# Design review: a minibinder against a dehydratase

Target dehydratase: MTSKRQQVIRLTTASALALGGIMSLGTSAHAANVDVPYECRTWVQGNTHPVYDYKRGFDVTVPASVRANKQFQATYDPAPITAFADYNKIVKDVRVAYRIPEGAKVKKVKLTGGSGLGDSALKAEVKGGDIIVSASGPFEGGVEFDLPTLKVTYKAPKATGTLNFGPGGSSYEEPGFYWYRYQPTLDEWGPFECFPDPAKPQTVLASTQVKK

Starting minibinder: MTTEEIIAELQRLARLLRGKIASAKRALAERKAAGLEGTRADIDRNNKLQMIVAMLMALLDRTQEQIEAERS

Computed backbone of the complex, before any changes:
Amino acid sequence: MTSKRQQVIRLTTASALALGGIMSLGTSAHAANVDVPYECRTWVQGNTHPVYDYKRGFDVTVPASVRANKQFQATYDPAPITAFADYNKIVKDVRVAYRIPEGAKVKKVKLTGGSGLGDSALKAEVKGGDIIVSASGPFEGGVEFDLPTLKVTYKAPKATGTLNFGPGGSSYEEPGFYWYRYQPTLDEWGPFECFPDPAKPQTVLASTQVKK
Amino acid sequence: MTTEEIIAELQRLARLLRGKIASAKRALAERKAAGLEGTRADIDRNNKLQMIVAMLMALLDRTQEQIEAERS
Repeated sequence: MTSKRQQVIRLTTASALALGGIMSLGTSAHAANVDVPYECRTWVQGNTHPVYDYKRGFDVTVPASVRANKQFQATYDPAPITAFADYNKIVKDVRVAYRIPEGAKVKKVKLTGGSGLGDSALKAEVKGGDIIVSASGPFEGGVEFDLPTLKVTYKAPKATGTLNFGPGGSSYEEPGFYWYRYQPTLDEWGPFECFPDPAKPQTVLASTQVKK
Repeated sequence: MTTEEIIAELQRLARLLRGKIASAKRALAERKAAGLEGTRADIDRNNKLQMIVAMLMALLDRTQEQIEAERS
């Protein structure tokens, strides 16, 4: 009798990343890890305070070029997270958003891999102009976890030219990075809400050329 | 404790919080001046300091609100 734990380990480690990696390597162009500066806010006893220049890294792989109106695959590999335990003894409901490139259509989403996720419920959903990856947690502060890699099948836009891939989120209320955390000194739960810093140039995580 | 004693303790806490905020901001500025910004470990450390500053400022604001409440 194969245990649930044994099945999860085998599926997570072996099959999905290998298939995605093979498909990505054929005609891929990607940026190495690119850091996104976020504007964030934290909640303390009903008051909010901004957290500036909070950065998260992403390694996004796309083909060097794609044909207009044809399908292609993008891979989004978020950098591992270690929450600062003094302020985040427990984090849960972790979310990261990726902006759907203008004119592209999402045909399929798939999550693969990750580490330190335990029994988290994992989800990828299209919402507004973003794809949101979520992990329910809980995650212990000070312990590293890695959100799963997101693989997206897009249909390329009709328009030729540069297609840019970037972070999602537009406001504290529609965040691009989020968690709900337990702060032990105050014995309270509160959200941590981030979106790409509007005072900085829009981050490009990767680019592909759309050709006829 | 009397109202005056409560206010005095809250003022002492506010002074402590201001000192800790200044110390955290100096540490962040020193790390940025030394170019400690490029590695994942540097980024994680700087994120931590920014979060510490924000939390301390939130506590300072709360303390000042409580002082005002005691005086009204």

All structures and outcomes described here are computed predictions, not laboratory measurements.

## The target's Tyr54 strand and Phe84 loop

The first candidate changes binder Asn47 to Glu and Lys48 to Arg, and predicted affinity falls sharply. Both sit on helix 2, the binder's contact helix. In the parent sequence, Asn47 rests against target Tyr54 and hydrogen-bonds to the backbone of target Lys55, while Lys48 lies against target Phe84. Glutamate may spoil that backbone bond, but the candidate has no reliable bound structure, and neither mutation can be blamed alone.

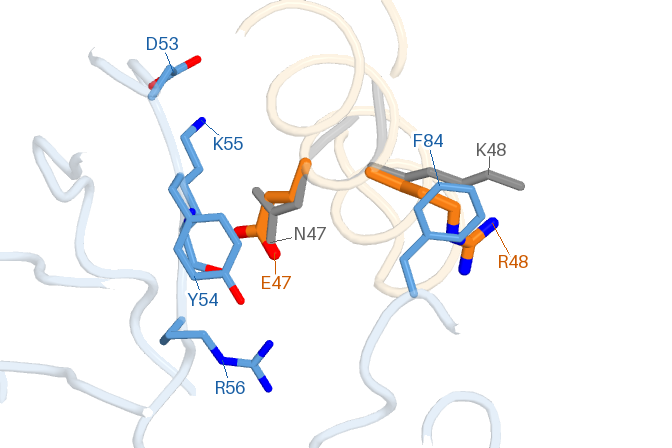
Binder Asn47 to Glu and Lys48 to Arg overlaid on the parent pose near target Tyr54, Lys55 and Phe84, with old side chains gray, new ones orange and target residues blue. Here and below, any dashes link polar atoms that lie close in one sampled model; the text counts only contacts that most of the models share.

Changing binder Met51 to Glu gives a poorer predicted binder. The methionine touches target Phe192, and the mutant cannot be placed with confidence. In this sequence, a charged group apparently fails to make up for the nonpolar contact.

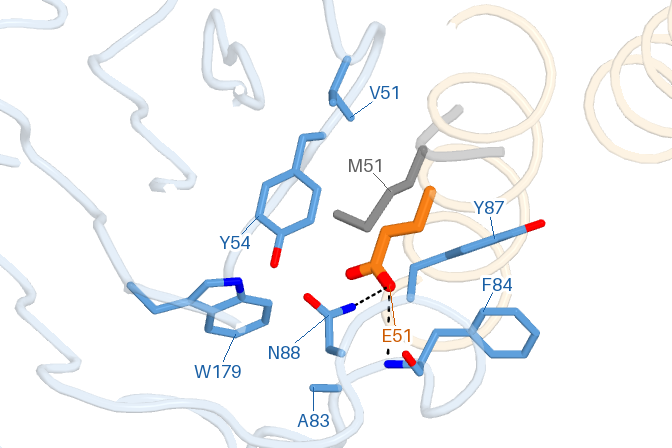
Binder Met51 to Glu near target Tyr54, Phe84, Tyr87 and Asn88.

With binder Lys48 to Gln, computed binding is about unchanged. Glutamine lies against target Phe84 as lysine does, suggesting that this contact needs no positive charge. The binder shifts and its Asn46 gains a hydrogen bond to the backbone of target Asp53, with no net benefit. The parent sequence stays.

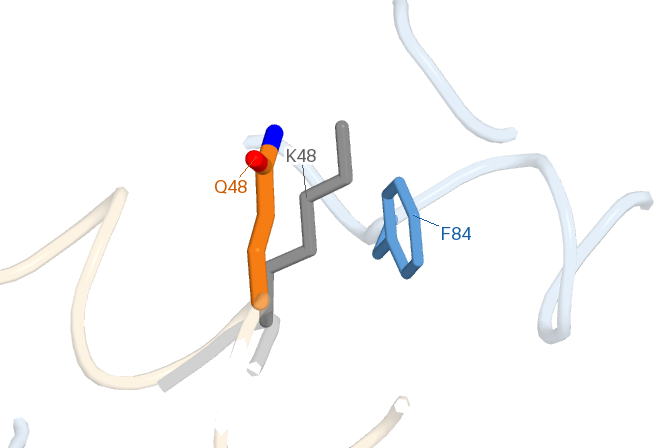
Binder Lys48 to Gln beside target Phe84.

## Around target His49, Val51 and Tyr52

Binder Asp61 to Tyr is predicted to diminish binding greatly. The aspartate only grazes target His49, and no dependable pose emerges with tyrosine. The ring may be too bulky, but so slight an original contact does not explain the loss.

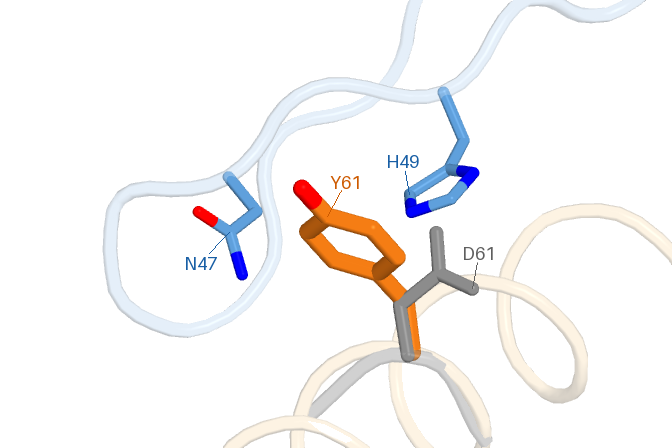
Binder Asp61 to Tyr overlaid on the parent pose near target Asn47 and His49.

Pairing binder Lys48 to Met with Gln50 to Phe sends computed binding far down. Lys48 contacts target Phe84, and Gln50 hydrogen-bonds to the backbone of target Tyr52. A phenyl ring cannot supply that bond, which is one possible cause, though the new pose is uncertain and the mutations are not tested separately.

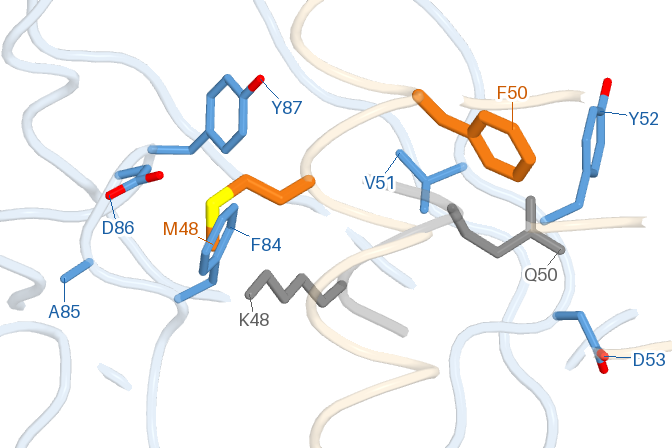
Binder Lys48 to Met and Gln50 to Phe overlaid near target Tyr52 and Phe84.

Binder Ala58 to Tyr is expected to reduce affinity severely. The alanine's methyl group nestles against target Val44 and His49. A large ring probably cannot fit in that space, consistent with the lack of a convincing complex.

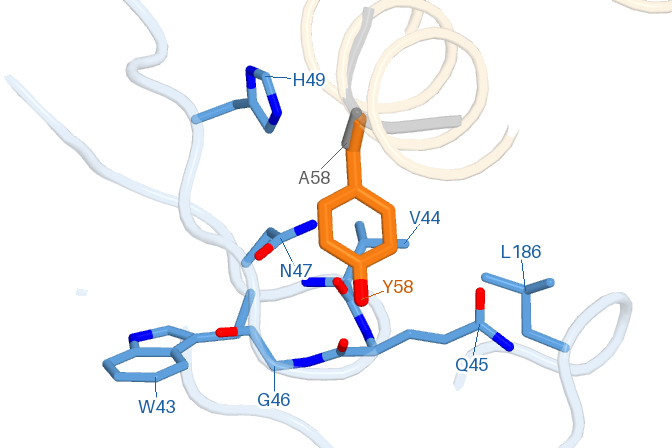
Binder Ala58 to Tyr overlaid near target Val44, His49 and Leu186.

When binder Arg40 to Asn accompanies Met51 to His, predicted affinity falls. In the parent sequence, Arg40 leans on target Pro80 and Met51 on target Phe192. Each mutation removes a long, flexible side chain and may loosen the packing, but the new contacts are unresolved and either could be responsible.

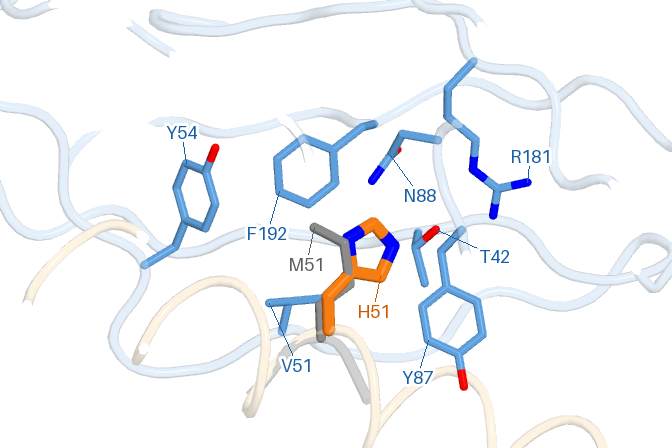
Binder Met51 to His among target Tyr54, Tyr87, Asn88 and Phe192.

Binder Ala54 to Tyr makes a much poorer predicted binder. Ala54 sits against target Val51, one helical turn from binder Ala58. The candidate has no trustworthy pose, and a likely reading is that tyrosine holds the helix away from the target strand.

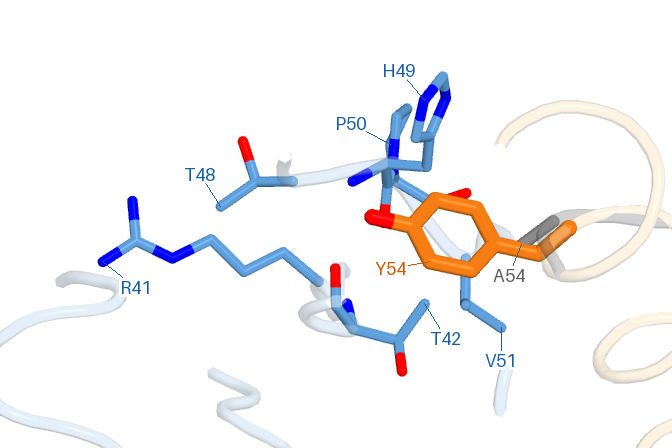
Binder Ala54 to Tyr overlaid near target His49, Pro50 and Val51.

For binder Ala58 to Ile, computed binding goes down steeply. The alanine's fit against target Val44 and His49 gives way to an uncertain placement. Since both a branched aliphatic group and an aromatic one fare badly, space is probably the constraint here.

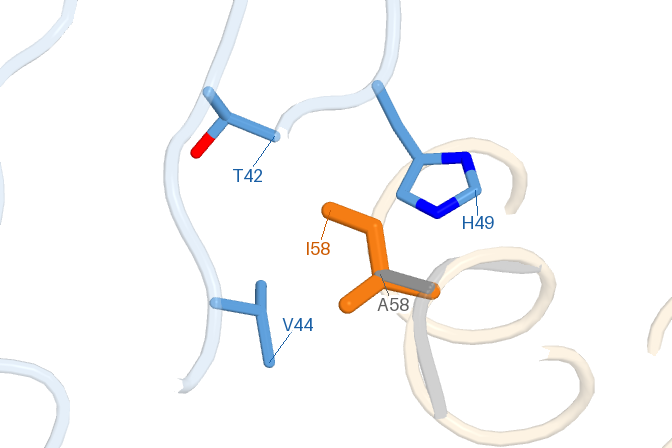
Binder Ala58 to Ile overlaid near target Thr42, Val44 and His49.

Together, binder Ile52 to Arg and Ala54 to Gly are predicted to diminish binding markedly. Arginine brings charge to where Ile52 meets target Phe84, while glycine removes the methyl group touching target Val51 and tends to destabilize helices. Either could matter, and there is no reliable structure to consult. The starting design remains the parent sequence.

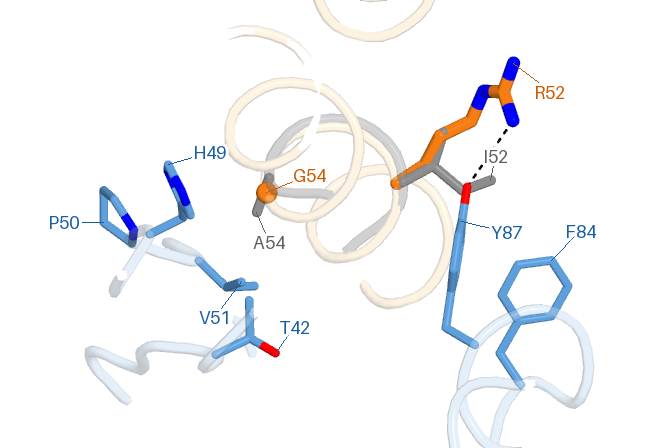
Binder Ile52 to Arg and Ala54 to Gly near target Val51, Phe84 and Tyr87.

## The patch at target Val44 and Tyr87

With binder Met55 to Phe, predicted affinity rises sharply. Methionine contacts target Thr42, Val44 and Tyr87. Phenylalanine gives up Thr42, keeps Val44 and Tyr87, and reaches target Arg181 and Gln183. Its broad, rigid ring seems to fill this patch better than a flexible chain does. This candidate becomes the parent sequence.

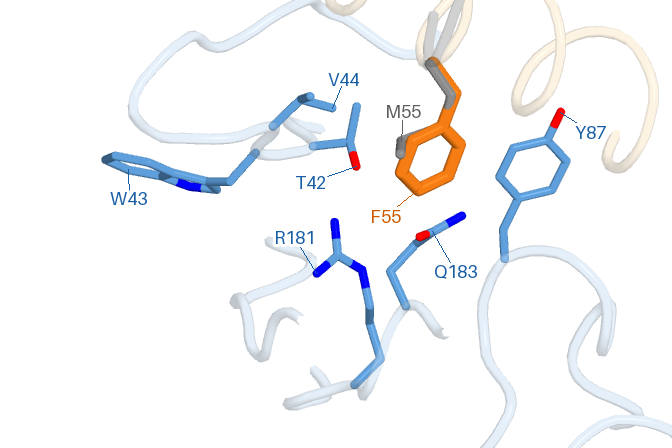
Binder Met55 to Phe among target Val44, Tyr87, Arg181 and Gln183.

Combining binder Met57 to Leu and Ala58 to Thr is expected to reduce affinity greatly. Leu57 still meets target His49, and Thr58 keeps target Val44 while adding Leu186, but the binder moves. Its Phe55 and Leu59 lose target Val44, and its Ala54 loses target Val51. New hydrogen bonds from binder Arg40 to target Asn33 and from binder Asp61 to target His49 do not compensate, nor does Phe55 reaching target Thr185. Crowding at position 58 would fit the earlier results, although Leu57 may contribute.

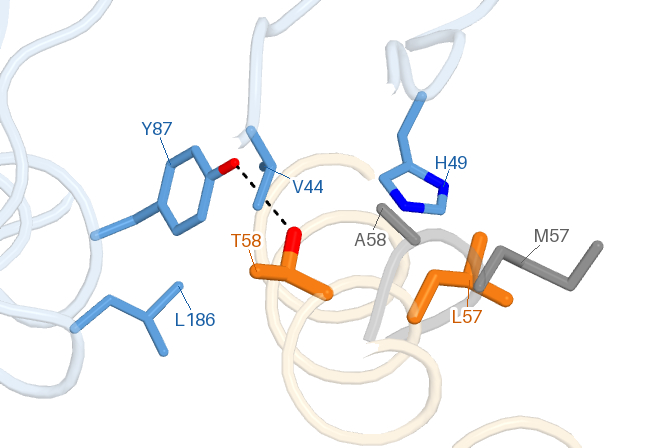
Binder Met57 to Leu and Ala58 to Thr near target Val44, His49 and Leu186.

After binder Phe55 to Leu, computed binding goes down. Leucine retains target Tyr87 but not Val44, Arg181 or Gln183. As the pose adjusts, binder Ile52, Ala54 and Leu59 also part from target Tyr87, Val51 and Val44, respectively. Hydrophobicity without the ring's reach appears insufficient.

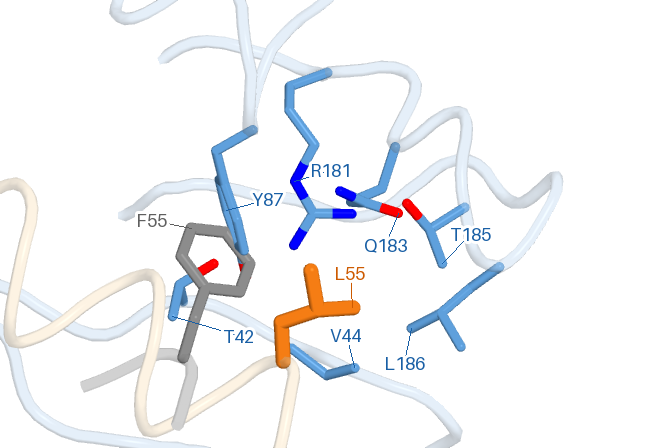
Binder Phe55 to Leu among target Val44, Tyr87, Arg181 and Gln183.

## Target Phe192, Asn88 and their neighbors

The candidate carrying binder Met51 to Phe and Ala54 to Asn is a far poorer predicted binder. The original residues touch target Phe192 and Val51, respectively, and their replacements cannot be positioned reliably. Added bulk at binder position 54 is again a suspect, but so is the rigid ring at 51.

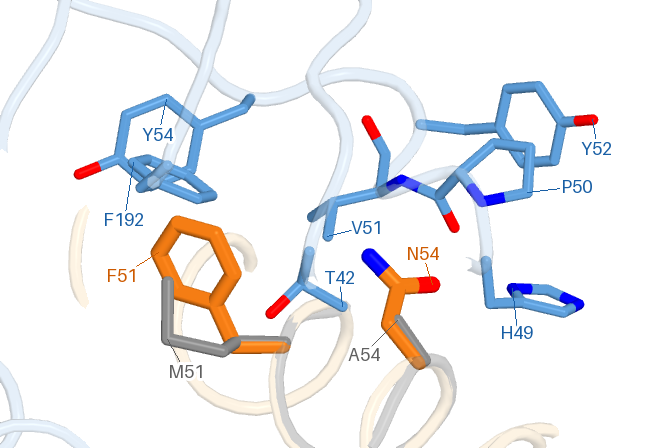
Binder Met51 to Phe and Ala54 to Asn overlaid near target Val51, Tyr54 and Phe192.

Binder Met51 to Glu, now alongside Phe55, is predicted to boost binding. Glutamate trades the contact with target Phe192 for packing against target Tyr54 and a hydrogen bond to target Asn88, whose amide is a natural partner for a carboxylate. The same mutation is unfavorable alongside Met55, so Phe55 may seat the helix in a way that lets this bond form. Glu51 is carried forward.

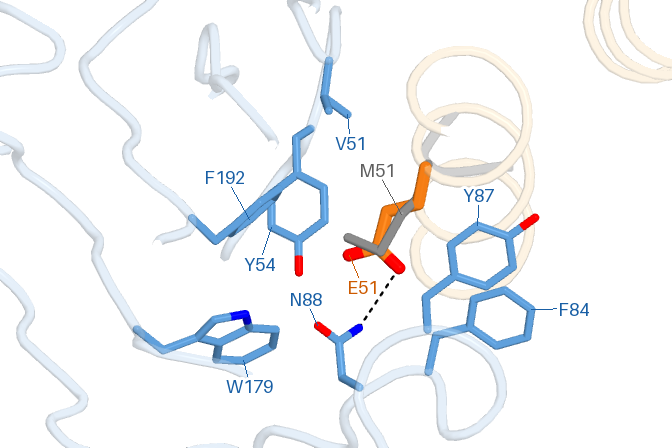
Binder Met51 to Glu near target Tyr54, Asn88 and Phe192.

Adding binder Lys48 to Gln and Leu56 to Asn is expected to enhance affinity. The pose shifts, with Gln48 still against target Phe84. Leu56 has no consistent target partner, whereas Asn56 hydrogen-bonds to target Tyr87. That bond is a plausible source of the gain, given the earlier neutral result for Gln48, but Asn56 is never tested alone. Both mutations join the parent sequence.

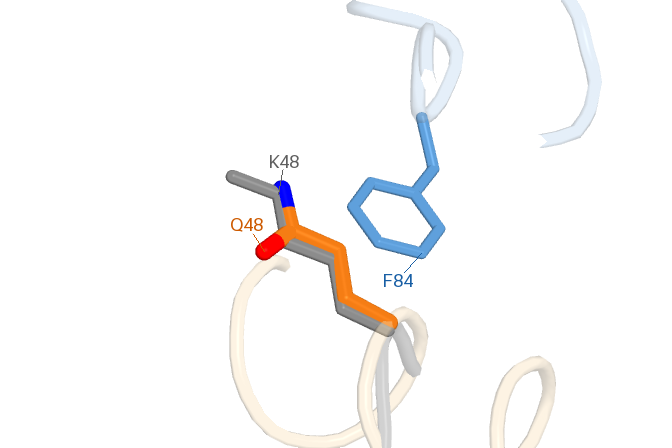
Binder Lys48 to Gln next to target Phe84.

On changing binder Glu51 to Arg, predicted affinity falls a long way. In the parent sequence, glutamate lies against target Tyr54, Phe84 and Tyr87 and hydrogen-bonds to target Asn88. Arginine yields no credible pose. Longer and oppositely charged, it probably cannot reproduce that fit or accept the hydrogen bond.

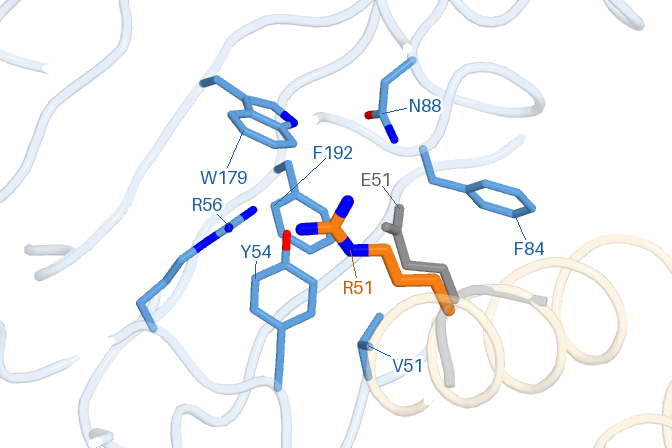
Binder Glu51 to Arg overlaid near target Tyr54, Phe84 and Asn88.

With binder Arg40 to Ile and Phe55 to Ile, computed binding goes down. Position 40 loses its salt bridge to target Asp35 and finds no lasting substitute, and binder Ile43 also leaves Asp35. Ile55 keeps target Val44 and Tyr87 and adds Thr42, but misses Gln183 and Leu186. Binder Gln50 gains a hydrogen bond to the backbone of target Tyr52, evidently too little to offset the losses. Either mutation could account for the decline, and neither is kept.

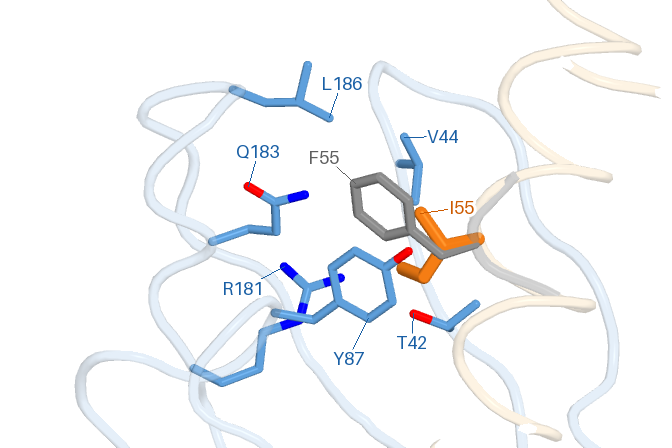
Binder Phe55 to Ile among target Thr42, Val44, Tyr87, Gln183 and Leu186.

## The interface as a whole

The best candidate in the series carries Lys48 to Gln, Met51 to Glu, Met55 to Phe and Leu56 to Asn, and is a far better predicted binder than the starting design.

Its sequence: MTTEEIIAELQRLARLLRGKIASAKRALAERKAAGLEGTRADIDRNNQLQEIVAFNMALLDRTQEQIEAERS

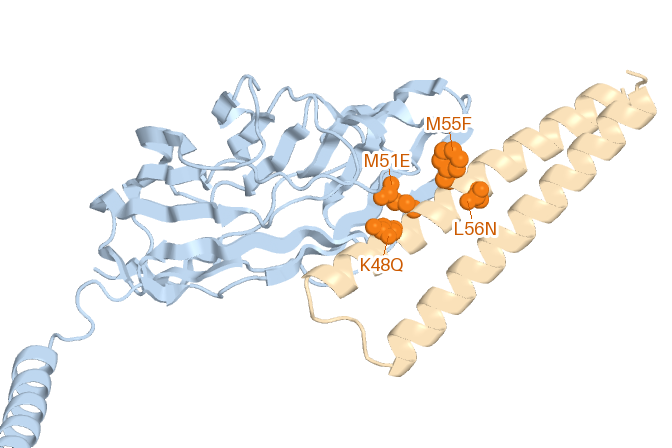
The whole final complex, with the target pale blue, the binder pale orange and the side chains that differ from the start as orange spheres.

The predictions favor a helix with an aromatic ring at binder position 55, spanning target Val44, Tyr87, Gln183 and Leu186. Phenylalanine outperforms both methionine and leucine there. With that ring in place, they favor glutamate at binder position 51, set among the target's aromatic residues and bonded to its Asn88. A small polar residue at 56 that bonds to target Tyr87 looks useful, though the evidence is less direct. Position 48 accepts lysine or glutamine against target Phe84.

The best candidate also retains binder Arg40 paired with target Asp35, binder Asn47 bonded to the target backbone, Gln50 against target Tyr52, Ile52 against target Phe84 and Tyr87, and Met57 against target His49. These are changed only in double mutants, so keeping them is prudent but their individual importance is unknown.

At binder positions 54 and 58, where the helix runs close to target Val44, His49 and Val51, the predictions favor alanine. They argue against larger side chains at either position, tyrosine at 61, arginine at 51, and an aliphatic replacement for the ring at 55.